The target is thiamine diphosphokinase from Carnobacteriaceae.

Target sequence: MSNVHIMLGSPDHRQRSMPPMKEQDHYIGVDRGALLLAQNNYSIDLSLGDFDSITEDEKKIIEKVSKKIISFEPEKDDTDAELSLVYATEIFEAEQIILYGWSGGRLDHLLSIIMIVLQPRFEGIIAKLSFINQTNTVSFYLPGSYTLYKEQDKKYCSFIGLTALSNLTLDNSFKYTLDKESFEYPIALISNEFVMEKGTASFDKGLIAFIQSKD

Starting minibinder sequence: DEMEALRQALANLNSEAQYLGYKAQKAAAQQALAAVQASGDNSPGGEERKRQLRKLIRFDEALITEWEFRQ

All structures and binding outcomes here are computed predictions, not measurements.

Problem: Does mutating binder Met3 to Asn and Phe69 to Ala improve predicted binding over the starting design, the initial incumbent?

Solution: No, it is a large regression. Met3 rests against target Val86, Glu90 and Arg121, and Phe69 against target Lys67, Lys68 and Phe92. The candidate cannot be placed reliably, perhaps because both sites lose nonpolar bulk.

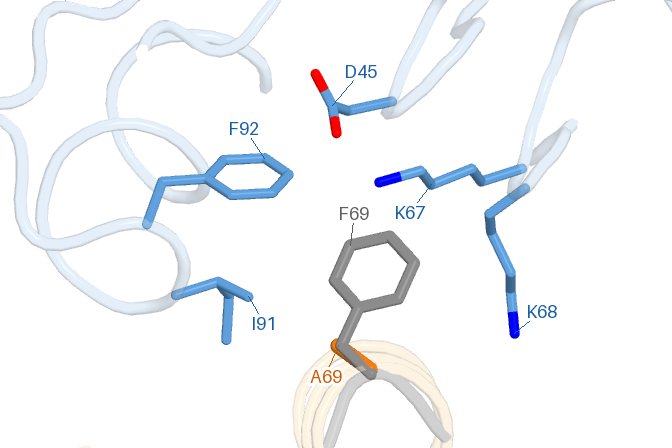
Phe69 to Ala, overlaid on the incumbent's pose, with the old side chain gray, the new orange, and target residues including Lys68 and Phe92 blue. In every panel, a dashed line is a polar contact in that particular model; the text counts only contacts that most of the models share.

Problem: Does binder Arg54 to Glu favour or disfavour predicted binding?

Solution: It strongly disfavours it. Arg54 lies against target Glu75, so charge repulsion may explain why the candidate finds no dependable binding position.

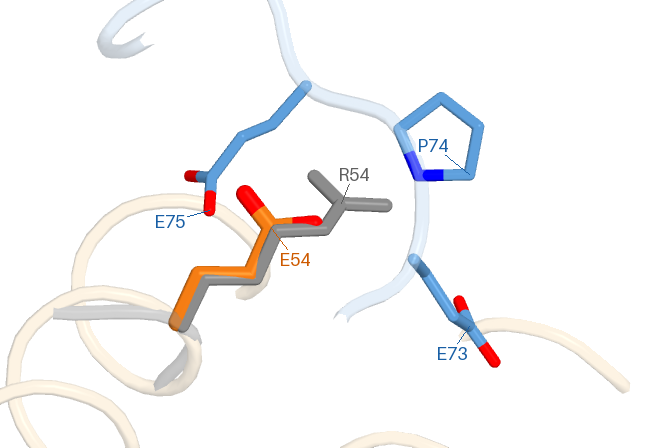
Arg54 to Glu, overlaid near target Glu73, Pro74 and Glu75.

Problem: Is binder Met3 to Arg with Ile57 to Met predicted to be better, worse or tied?

Solution: Far worse. Met3 sits beside target Val86 and Arg121, where positive charge may be unwelcome, and Ile57 meets target Phe72. The new contacts are uncertain, and either mutation could be responsible.

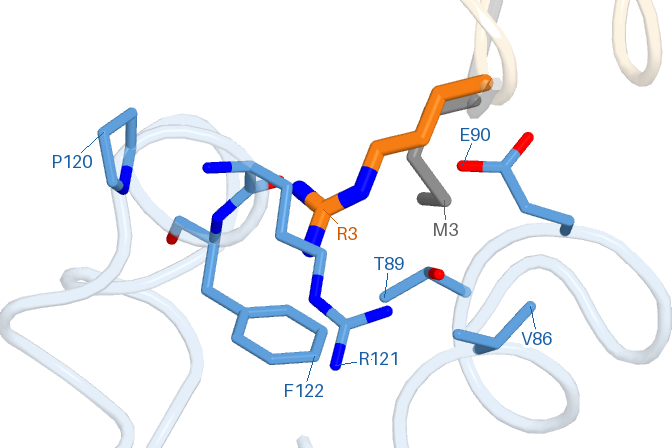
Met3 to Arg, overlaid near target Val86, Glu90 and Arg121.

Problem: Does binder Glu61 to Leu weaken the modelled interaction?

Solution: Yes, greatly. Glu61 forms a salt bridge with target Lys68 and touches Ile70 and Phe72. Leucine cannot supply that charge, a plausible reason why no convincing complex emerges.

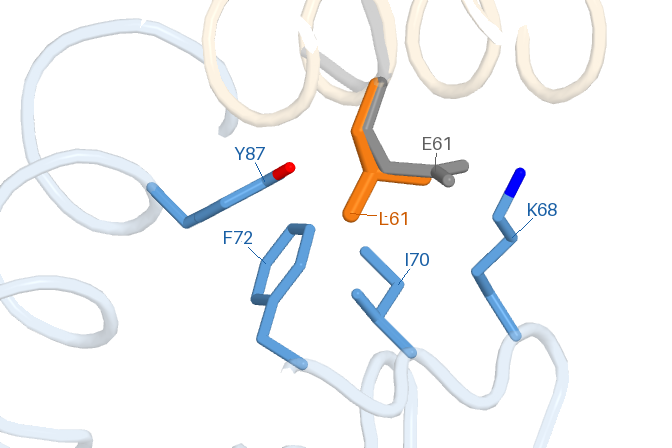
Glu61 to Leu, overlaid near target Lys68, Ile70 and Phe72.

Problem: A colleague expects binder Arg7 to Met to bind more poorly than the incumbent. Does the prediction agree?

Solution: Yes, by a wide margin. Arg7 leans on target Glu90 and forms a salt bridge with it. With methionine, long but neutral, the binder's placement is uncertain, suggesting that charge matters here.

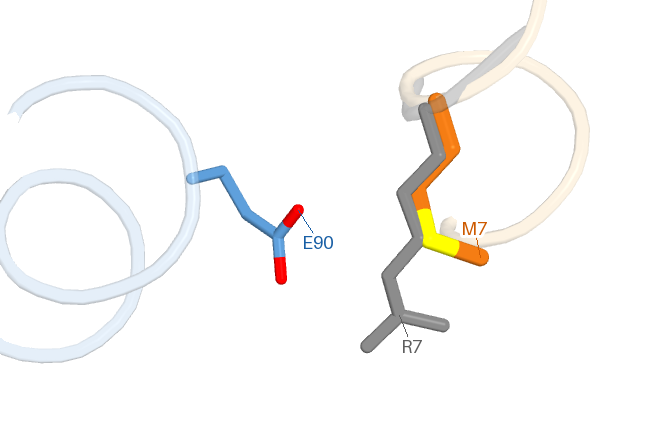
Arg7 to Met, overlaid near target Glu90.

Problem: Does binder Leu33 to Glu with Ile64 to Val improve predicted binding?

Solution: No, it regresses sharply. Leu33 only grazes target Glu73, as Ile64 does target Lys68. Such faint contacts do not explain the loss of a reliable binding position.

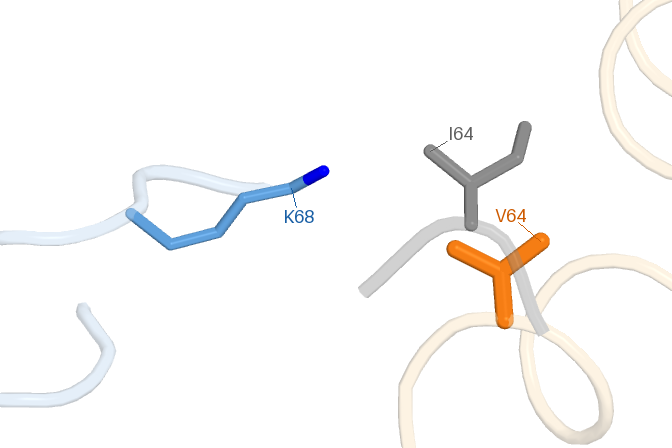
Ile64 to Val, overlaid near target Lys68.

Problem: Does binder Glu66 to Phe favour or disfavour computed binding?

Solution: It disfavours it. Glu66 merely brushes target Ile91, and the candidate's placement is doubtful, so the contacts offer no explanation.

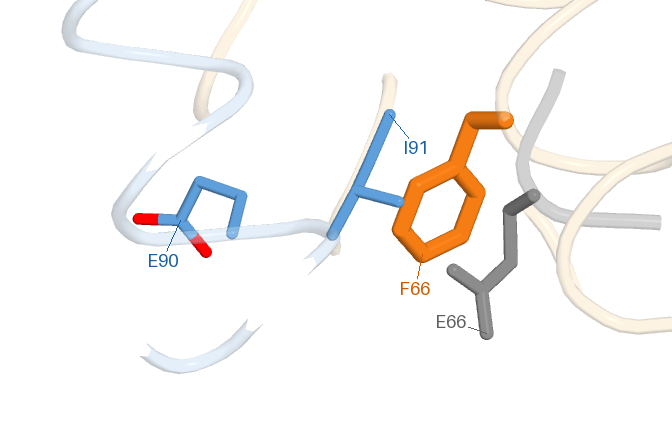
Glu66 to Phe near target Glu90 and Ile91.

Problem: Which tag fits the prediction for binder Glu61 to Asp with Ala62 to Glu: better, worse or tie?

Solution: Worse, by far. Glu61 pairs with target Lys68, and Ala62 has a backbone hydrogen bond to target Tyr87. Aspartate may fall short, or glutamate may crowd the tyrosine, but no trustworthy complex shows either.

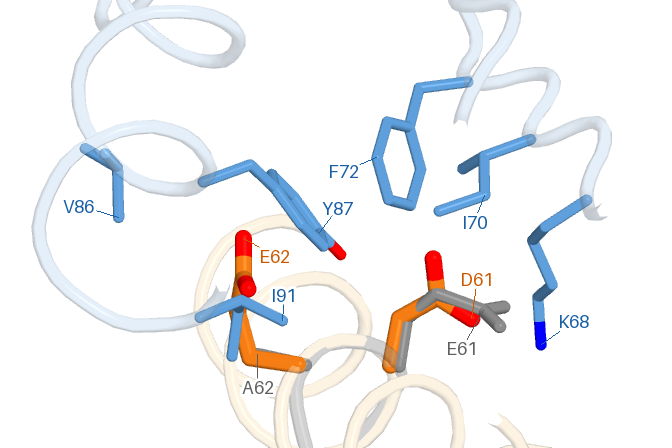
Glu61 to Asp and Ala62 to Glu, overlaid near target Lys68 and Tyr87.

Problem: Does binder Ile57 to Val weaken the predicted interaction?

Solution: Yes, severely. Ile57 contacts target Phe72. The smaller valine may cover that ring less well, though its own contacts are unresolved.

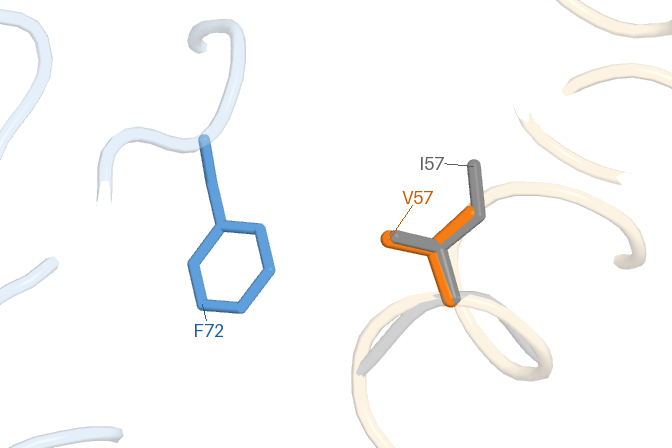
Ile57 to Val, overlaid near target Phe72.

Problem: Is binder Arg54 to Tyr with Glu66 to Leu predicted to bind more poorly, as a colleague suspects?

Solution: Yes. Arg54 adjoins target Glu75, while Glu66 hardly reaches target Ile91. Losing the positive charge may hurt, but the mutations are not separated and the candidate's position is unclear.

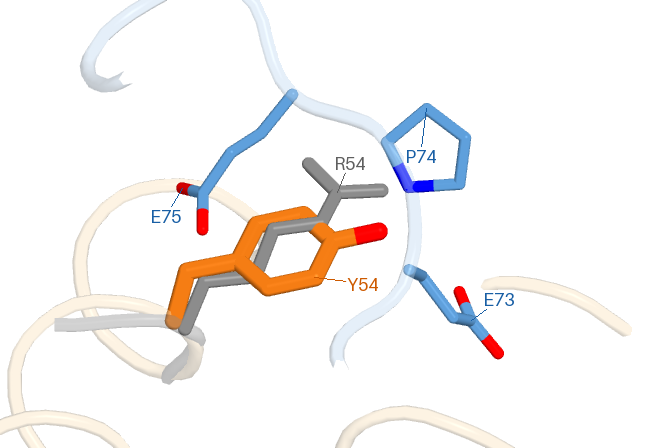
Arg54 to Tyr, overlaid near target Glu73 and Glu75.

Problem: Does binder Met3 to Gln with Leu6 to Asn improve modelled binding?

Solution: No, it is a major regression. Met3 presses against target Val86, which Leu6 skims. Polar amides may suit this nonpolar spot poorly, and the candidate lacks a credible placement.

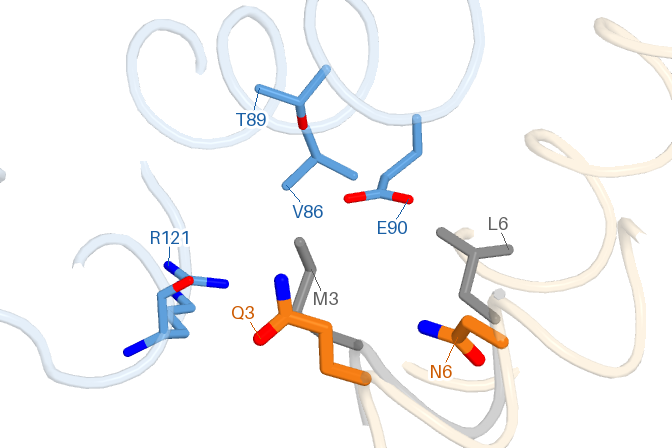
Met3 to Gln and Leu6 to Asn, overlaid near target Val86 and Glu90.

Problem: Does binder Gln37 to Arg with Arg58 to Asn favour or disfavour predicted binding?

Solution: It heavily disfavours it, and the starting design remains the incumbent. Gln37 hydrogen-bonds to target Glu73, and Arg58 lies along target Phe72 and Leu83. Asparagine may be too short for that surface, although the new contacts are uncertain.

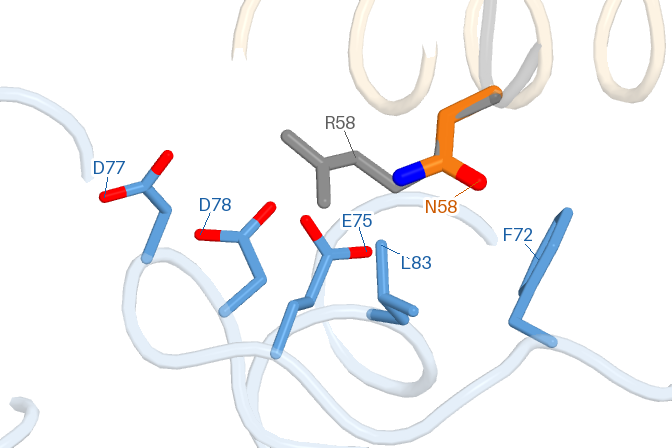
Arg58 to Asn, overlaid near target Phe72 and Leu83.

Problem: Is binder Ala17 to Glu with Gln37 to Arg predicted to be better, worse or tied?

Solution: Better, and both second-helix mutations enter the incumbent. Arg37 replaces a hydrogen bond to target Glu73 with salt bridges to Glu73 and Glu75, while position 17 makes no steady contact before or after. Binder Arg51 loses its salt bridge to target Asp77, and binder Ile57 its contact with target Phe72. The new charge pairs plausibly outweigh these losses, but neither mutation is tested alone.

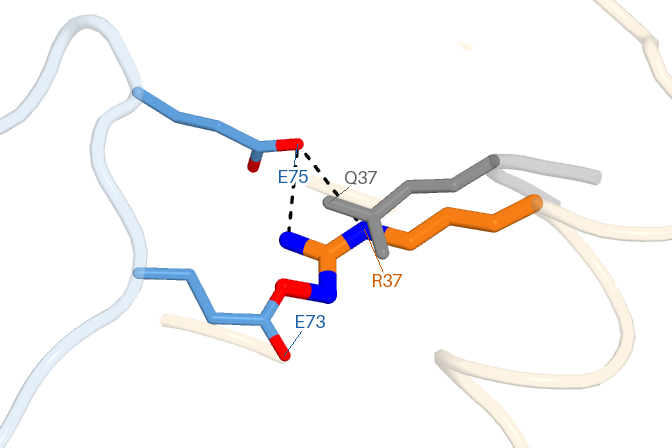
Gln37 to Arg near target Glu73 and Glu75.

Problem: Does binder Ala62 to Met weaken the modelled interaction?

Solution: No, it is predicted to tighten, and Met62 is kept. In the incumbent's third helix, Ala62 only brushes target Tyr87 and Ile91. Methionine settles against target Val86 and Tyr87, probably filling nonpolar space that alanine leaves open.

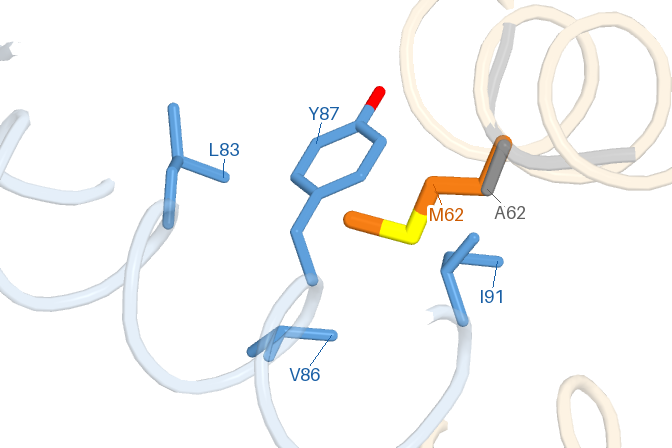
Ala62 to Met near target Val86, Tyr87 and Ile91.

Problem: A colleague expects binder Glu66 to Tyr to bind more poorly than the incumbent. Does the prediction agree?

Solution: No, predicted binding is stronger, and Tyr66 is kept. Glu66 scarcely meets target Glu90 and Ile91, whereas tyrosine rests on Ile91. Binder Arg37, Thr65 and Phe69 also gain packing against target Glu73, Ile91 and Asp45, respectively. Since phenylalanine here fares worse in the starting design, a ring alone seems insufficient; the hydroxyl or the intervening mutations may matter.

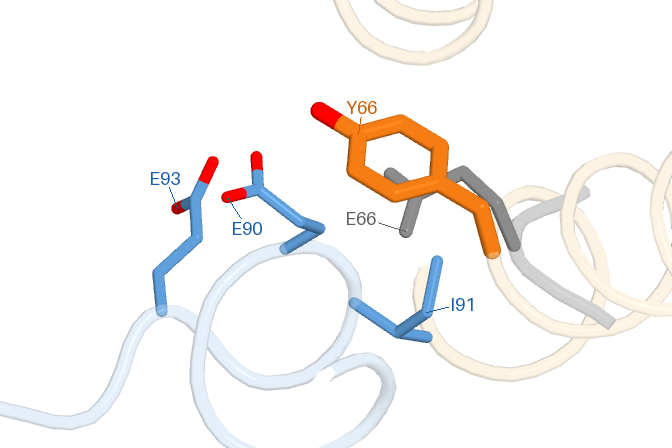
Glu66 to Tyr near target Glu90, Ile91 and Glu93.

Problem: Does binder Arg37 to Trp with Glu68 to Gln improve predicted binding?

Solution: No, it is a regression, and the incumbent stands. Trp37 gives up the salt bridges to target Glu73 and Glu75, only grazing Glu73. Gln68 holds target Lys68 by a hydrogen bond instead of a salt bridge, and binder Thr65 loses its packing against target Ile91. Lost charge pairing at either site is a likely cause.

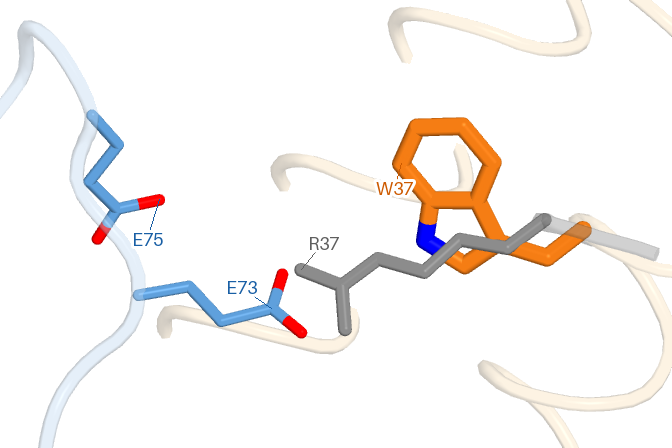
Arg37 to Trp near target Glu73 and Glu75.

The best design carries Ala17 to Glu, Gln37 to Arg, Ala62 to Met and Glu66 to Tyr. Its interface is confidently modelled, and its predicted binding is far better than the starting design's.

Final sequence: DEMEALRQALANLNSEEQYLGYKAQKAAAQQALAAVRASGDNSPGGEERKRQLRKLIRFDEMLITYWEFRQ

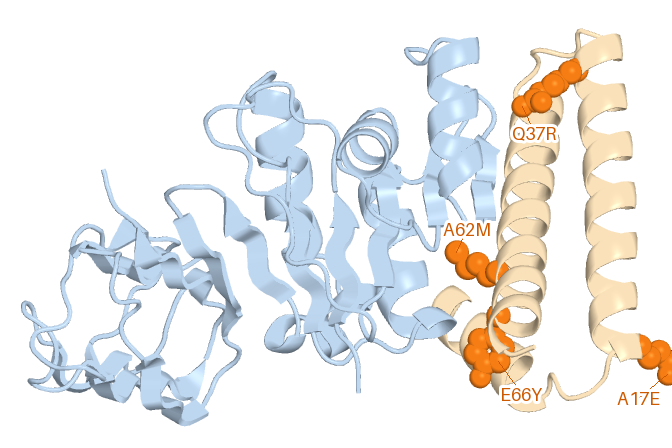
The final complex, with the target pale blue, the binder pale orange and the mutated side chains as orange spheres.

The predictions favour a binder that matches this target's charges: arginine at position 7 for target Glu90, at 37 for Glu73 and Glu75, and at 54 for Glu75, with glutamate at 61 and 68 for target Lys68. They also favour substantial side chains over its nonpolar surface. Binder Met3, Leu10, Met62 and Tyr66 cover target Val86, Tyr87 and Ile91; binder Arg58 spans target Phe72 and Leu83; and binder Phe69 meets target Phe92.

Single mutations argue against reversing the charge at binder position 54, removing it at 7 or 61, or shortening Ile57. Paired mutations warn, less conclusively, against polar residues at 3 and small ones at 58 or 69.